A phenylalanine sits on the open edge of a beta sheet, with a helix running alongside it. That edge belongs to our target, a PYL8-like abscisic acid receptor from flowering plants, and an 87-residue minibinder lays a strand of its own against it.

Here is the target: MAVWSLVRRFDQPQKYKPFVSRCVVRGNLEIGSLREVDVKSGLPATTSTERLELLDDNEHILSIRIVGGDHRLRNYSSIISLHPEIIEGRPATLVIESFVVDVPEGNTKDETCYFVEALIRCNLKSLADVSERLAVQDRTEPIDRI

And here is the binder we start from: MEKDDDEVIEKRFKKIIRIREELEKESGKPKENRVNFAWILLADPAKNGEKPELELYGFRADSPEELVEKLVKFLEKLLKKRKEKKQ

Computed backbone of the complex, before any changes:
Amino acid sequence: MAVWSLVRRFDQPQKYKPFVSRCVVRGNLEIGSLREVDVKSGLPATTSTERLELLDDNEHILSIRIVGGDHRLRNYSSIISLHPEIIEGRPATLVIESFVVDVPEGNTKDETCYFVEALIRCNLKSLADVSERLAVQDRTEPIDRI
Amino acid sequence: MEKDDDEVIEKRFKKIIRIREELEKESGKPKENRVNFAWILLADPAKNGEKPELELYGFRADSPEELVEKLVKFLEKLLKKRKEKKQ
């Protein structure tokens, strides 16, 4: 599944996340591995340190926890899961990405949620675009160019 | 049909309940001021060379438990709708 092949790469979030410029992971993708994420310039943060909490290839579930960085996301935990479906006779994928995070002092729930919602929305739209291009490219690249 | 619906829902519940369990993992800190949210992306494949369509559904809740309840309710509707249109 092209979508899962992108999501499962804890060490390469930049493959689909448009605001990630670089990622370095120490270790071998075991639970507890840390990734150091560099964020593209022009955003209110430059780095994020994130821990792999769950990688389940059978159920297509990835969970991470943000443990550091120069951002204000505290106790951020998220989980993304893929649910293969058939919609109107065609294969499709439901992607569910959920998070919980503390509201920083001086912020409202709406402000905190708005920022994270927007980031995830952008990531999911990019995930759909990249996975669709990979599926077409893998199957019909010479014909697709013509 | 009722039995098939119950079996599908139970499979979805197990996987969705796992979302709750993962979101509830924390250091034992108070939960007095936290946000819980989920996006569901439904990606429809392109039809006859037309543009693919993406549907995004957002769910906000005051707890992971409430969030999961909203997700389950949405999935129940989605699966029923698909069965009704499958002819």

Every structure and every effect on binding here is a computed prediction, not a measurement. Binder residues V35, F37, W39, L41 and A43 pair through their backbones with target V101, F99 (our phenylalanine), E97, V95 and T93. We compare each mutant with the parent sequence, meaning the best design so far.

The first mutant carries P30L, W39V and A43D. P30 has no steady contact, A43 pairs with target T93, and W39 reaches from the strand to target helix residues E117, I120, R121 and L124. The replacements are predicted to diminish binding. V39 keeps the pairing and touches target I120 and L124, but loses E117 and R121, while binder K47 comes near the like-charged target R90. Either change might contribute, but we cannot single out one replacement.

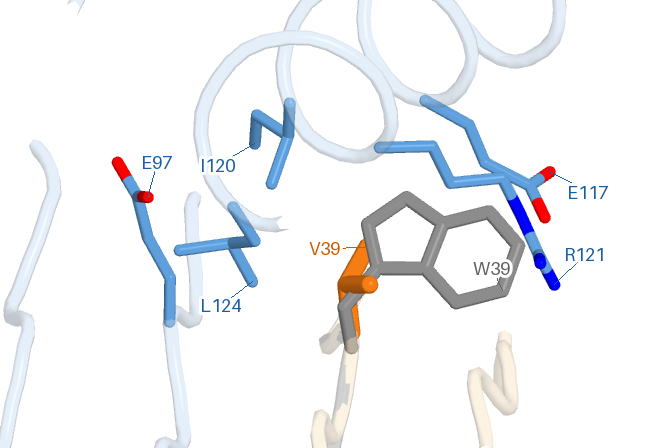
W39V beside target E97, E117, I120, R121 and L124, with the old side chain gray, the new one orange and target residues blue. Throughout, dashed lines are the polar contacts of just the one model drawn; only those that persist from model to model count as bonds in the text.

Now take W39V with V8K and E22Q, so the same helix-facing tryptophan goes, along with two residues that have no regular partner. Predicted binding is about unchanged. Valine again touches target I120 and L124, so losing the large ring can be tolerated, and probably does not explain the previous result by itself.

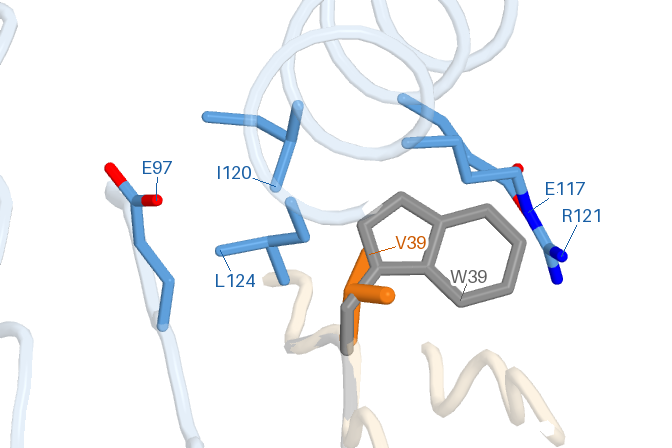
W39V among target E117, I120, R121 and L124.

Next come R34P, W39L and R82L. Besides the tryptophan, this removes R34, salt-bridged to target D102, and R82, salt-bridged to target E85. The calculation disfavors the mutant. L39 still rests on the target helix and L82 touches target I87, but both bridges vanish. Proline also lacks a backbone NH and suits strands poorly, which may add to the cost.

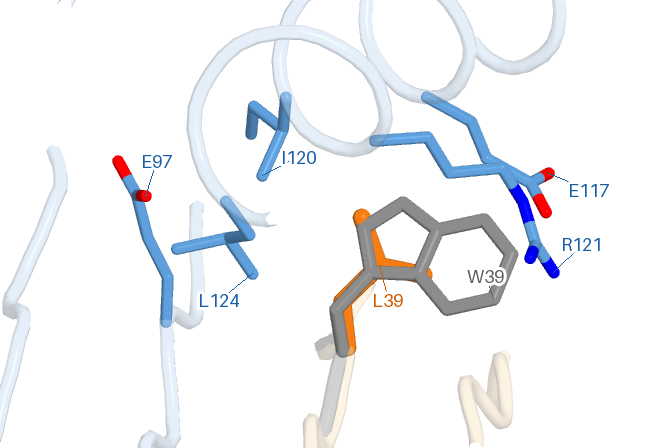
W39L with target E117, I120, R121 and L124.

What about N36Y with A38S? Both lie in the pairing strand, N36 against target V100 and A38 against target S98. Together they are predicted to boost binding. Y36 stays on V100, offering it a broader nonpolar face, and the hydroxyl of S38 hydrogen-bonds to S98. Either could account for the gain, and both enter the parent sequence.

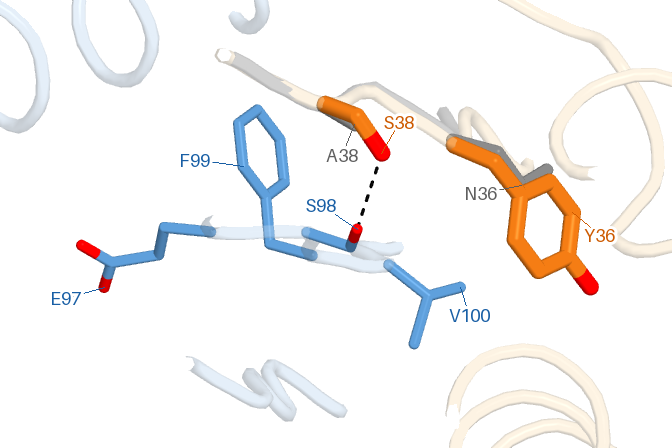
A38S and N36Y across from target E97, S98, F99 and V100.

On that background we try S38N, L67M and L79A. S38 has its hydrogen bond, while L67 and L79, in the binder's second helix, only graze target S98 and E85, respectively. This mutant is predicted to bind worse. N38 keeps a hydrogen bond to S98 but loses the close packing, M67 remains marginal, and A79 loses touch. Serine may simply fit better, though the helix replacements could also disturb the binder's fold.

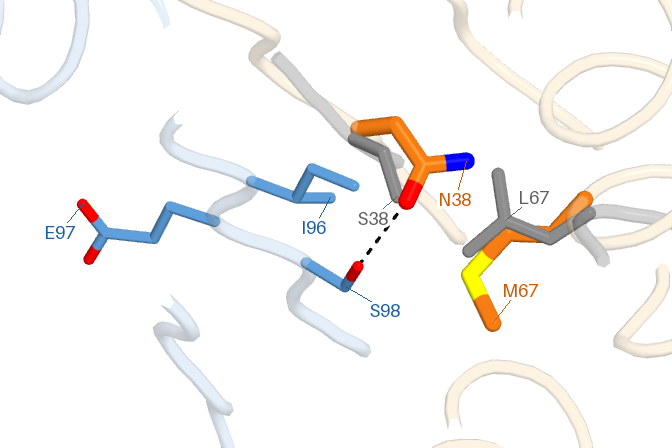
S38N and L67M near target I96, E97 and S98.

Consider E26L, L67G and L71R. E26 forms a salt bridge with target R65, close to the like-charged target E53; both leucines brush target S98, and L71 also target I96. Predicted binding is greatly diminished. L26 lies against target E53, S77 and I79 without the bridge, G67 has no lasting contact, and R71 hydrogen-bonds to S98. Glycine in a helix and a charge in place of a leucine plausibly cost more than that bond returns.

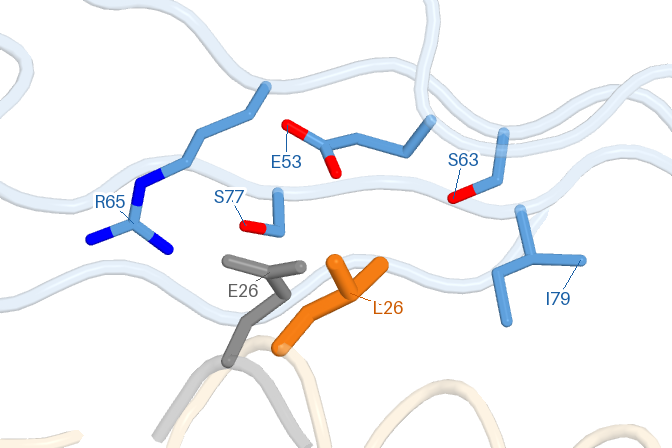
E26L amid target E53, R65, S77 and I79.

Position 26 changes again in E26Y, K47R and R82V. In the parent sequence, E26 bridges to target R65, K47 leans on target R90, and R82 hydrogen-bonds to the backbone of target I86. The calculation shows no real preference. Y26 hydrogen-bonds to target E53 and lies along R65, R47 stays on R90, and V82 meets target I87. So the bridge at 26 seems dispensable, at least when other contacts take its place.

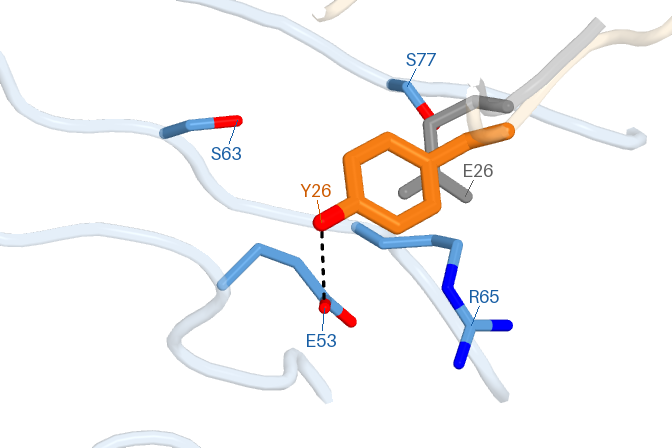
E26Y with target E53, S63, R65 and S77.

Now we try L23K and L56N. L23, in the binder's first helix, nestles against target I79, F99 and V100; L56, in its second strand, rests on target R121, L124 and K125. The pair is strongly disfavored by the calculation. K23 forms a salt bridge with target E53, N56 loses steady contact, and the whole binder shifts. A likely reading is that lysine suits the nonpolar patch poorly, though N56 may share the blame.

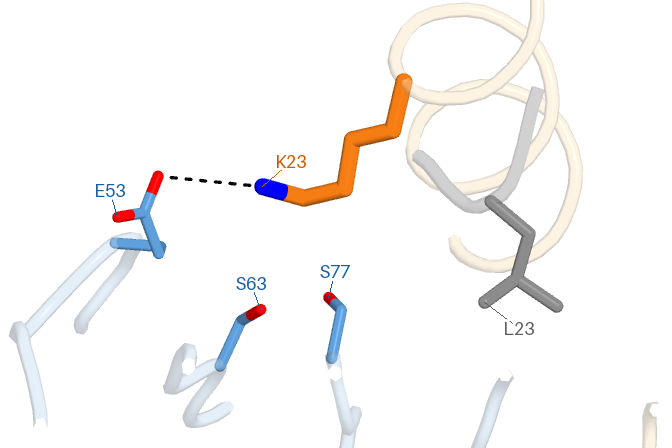
L23K near target E53, S63 and S77, with the old binder laid onto the new pose.

Our next mutant combines N33S, R34K and L56Q. N33 pairs with the backbone of target V103, R34 bridges to target D102, and L56 sits on the target helix. It is predicted to bind about as well as the parent sequence. S33 preserves the backbone bond and K34 the bridge, as their chemistry would suggest. Q56 only skims target R121 and K125, which casts more suspicion on L23K in the previous mutant.

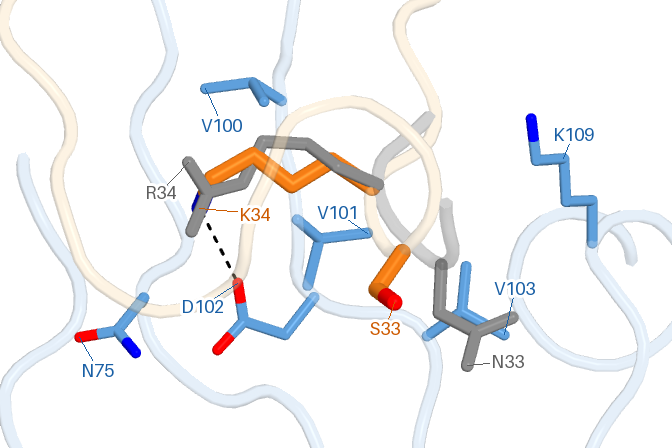
R34K and N33S alongside target V100, V101, D102 and V103.

Then two lysines change, in K15L and K47Y. K15 hydrogen-bonds to the backbones of target E59 and L82, and K47 touches target R90. Binding is predicted to diminish. Y47 keeps its neighbor, but L15 retains only a contact with target H83. A leucine side chain cannot donate hydrogen bonds to backbone carbonyls, so that loss is the likelier cause.

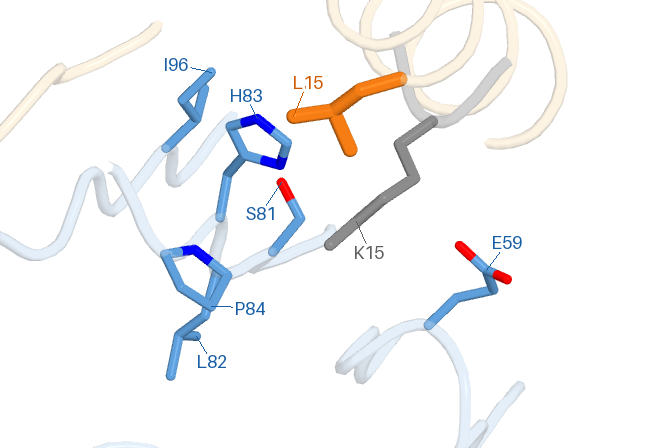
K15L beside target E59, L82 and H83.

At the end of the pairing strand, we try A43D and D44A. In the current parent sequence, A43 lightly touches target A92 and T93, and D44 forms a salt bridge with target R90. The predicted effect is neutral. D43 makes a backbone bond to T93 while A44 gives up the bridge; perhaps these offset each other, or perhaps neither matters much.

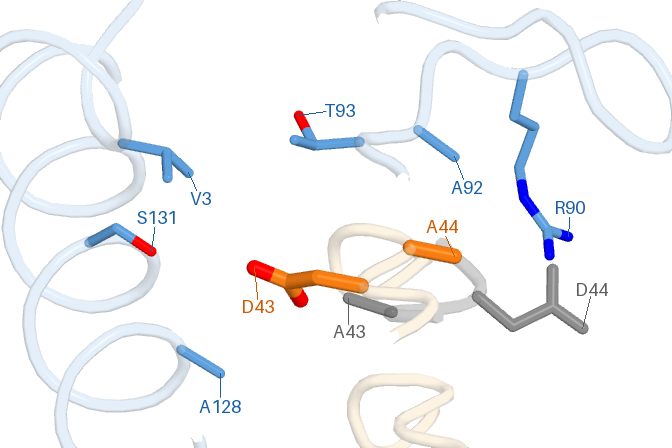
A43D and D44A near target R90, A92 and T93.

Take I19M, E32K and L79F. I19 sits against target I79, whereas E32 just reaches target K109, and L79 target E85. Predicted binding hardly moves. M19 extends to target S98 as well, F79 settles on target E85 and I87, and K32 has no consistent partner. Meanwhile binder W39 loses some of its hold on the target helix, so the extra contact may be only a trade.

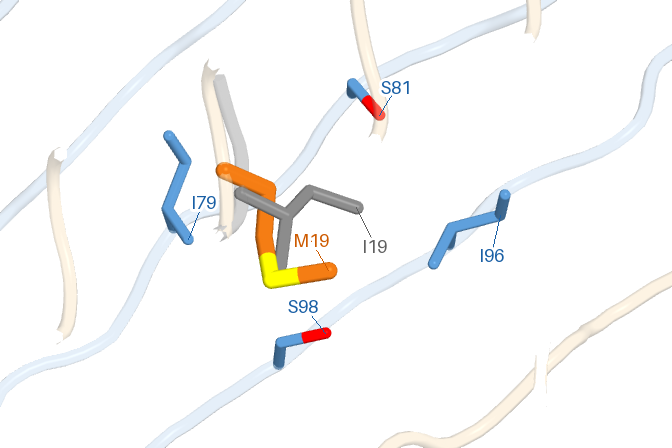
I19M with target I79, S81, I96 and S98.

P30L and K85R both fall in binder loops, where P30 has no steady partner and K85 grazes target E88. The calculation neither favors nor disfavors them. L30 brushes target N75 and R85 remains just within reach of E88, consistent with positions on the fringe of the interface.

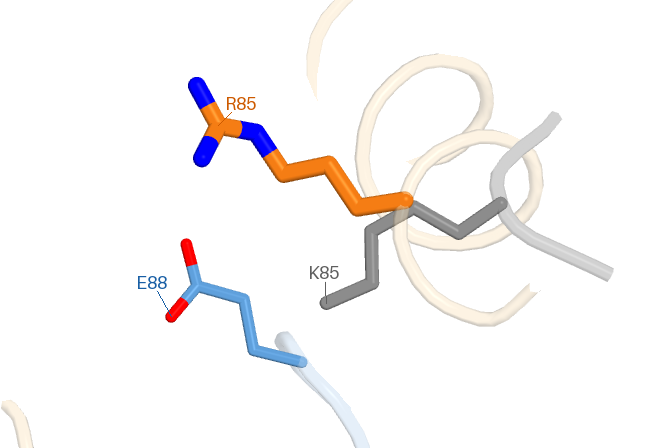
K85R next to target E88, with the old binder superimposed on the new pose.

We return to the tryptophan with W39I and R82V. W39 spans the target helix from E117 to L124, and R82 bonds to the backbone of target I86. The mutant comes out level in predicted binding. I39 keeps the strand pairing and touches target E117, I120 and L124, while V82 meets target I87. A smaller branched side chain apparently can serve at 39.

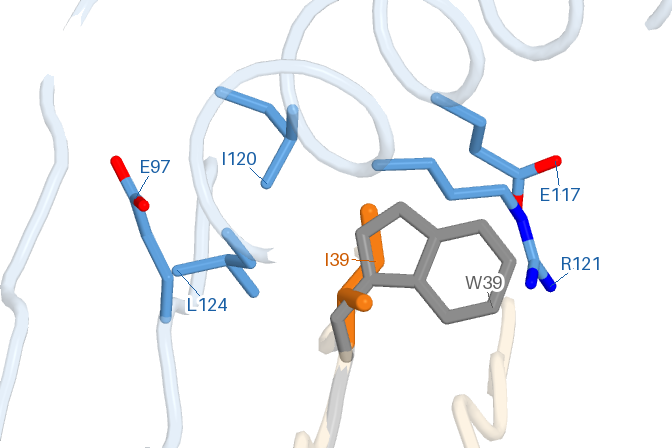
W39I among target E97, E117, I120, R121 and L124.

Now look at I19V, E22P and R82Y. I19 and E22 both contact target I79, E22 also touches target L54, and R82 has its bond to target I86. These replacements are predicted to diminish binding. Y82 lies on target I87, but V19 and P22 make only glancing contact. A shorter side chain and a helix-breaking proline may well loosen the first helix from the target sheet.

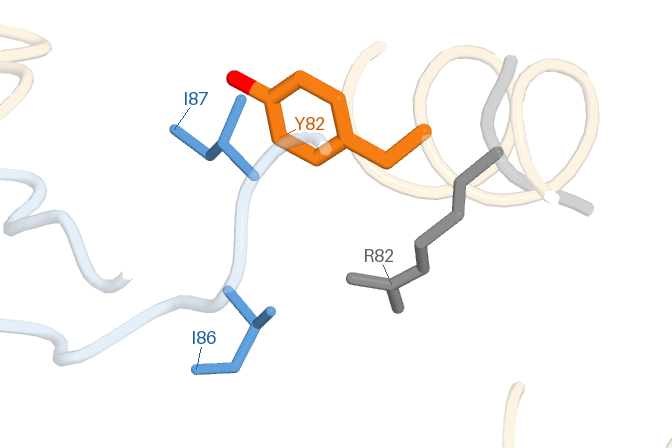
R82Y beside target I86 and I87.

Another mutant brings K14R, K31G and L78F. K14 has no stable target contact, K31 bridges to target D102, and L78 grazes target I87. This one is predicted to bind better, and all three replacements are kept. Yet R14 and G31 make no steady contact, and F78 only skims target I87 and L94. Elsewhere, binder F37 gains target C113 and V116, and binder R34 bonds to the backbone of target N75. The effect may be indirect, since the replaced residues' own contacts do not explain it.

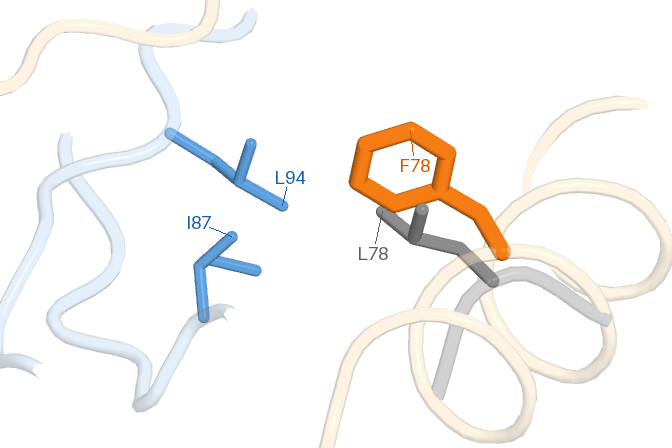
L78F near target I87 and L94.

That makes the best design the one carrying K14R, K31G, N36Y, A38S and L78F. It is predicted to bind far better than the starting binder, and its interface is modelled with confidence.

Here is its sequence: MEKDDDEVIEKRFRKIIRIREELEKESGKPGENRVYFSWILLADPAKNGEKPELELYGFRADSPEELVEKLVKFLEKFLKKRKEKKQ

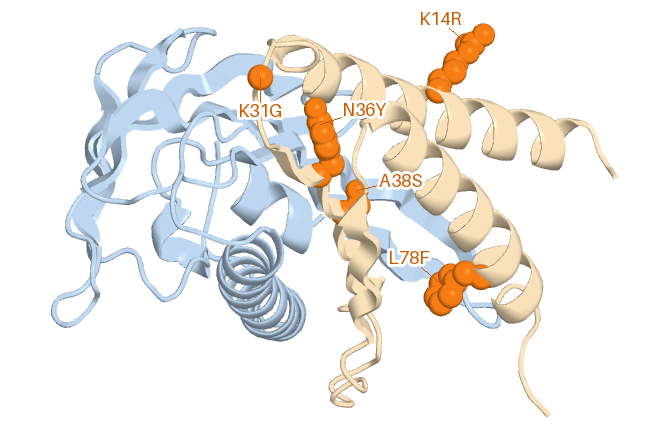
The whole final complex, with the target pale blue, the binder pale orange and side chains that differ from the start as orange spheres.

So what does this target want? The predictions favor a binder strand paired along the sheet edge from target T93 to V103, with nonpolar side chains at binder positions 35, 37, 39 and 41 facing the target helix. Tryptophan is kept at 39, though isoleucine or valine can be tolerated. On the strand's other face, they favor tyrosine at 36 together with a small hydroxyl side chain at 38, against target V100 and S98.

Around that strand, the favored designs keep a hydrogen-bond donor at binder position 15 for the target backbone, nonpolar residues at 19 and 23 for the patch spanning target I79, F99 and V100, and a positive charge at 34 for target D102. Arginine at 14, glycine at 31 and phenylalanine at 78 are favored as a set. What to avoid we infer from combined replacements: a charge at 23 or 71, leucine at 15, asparagine at 38, proline in the pairing strand, and proline or glycine within the helices. And a new salt bridge or hydrogen bond is no guarantee of better predicted binding, so always ask what it displaces.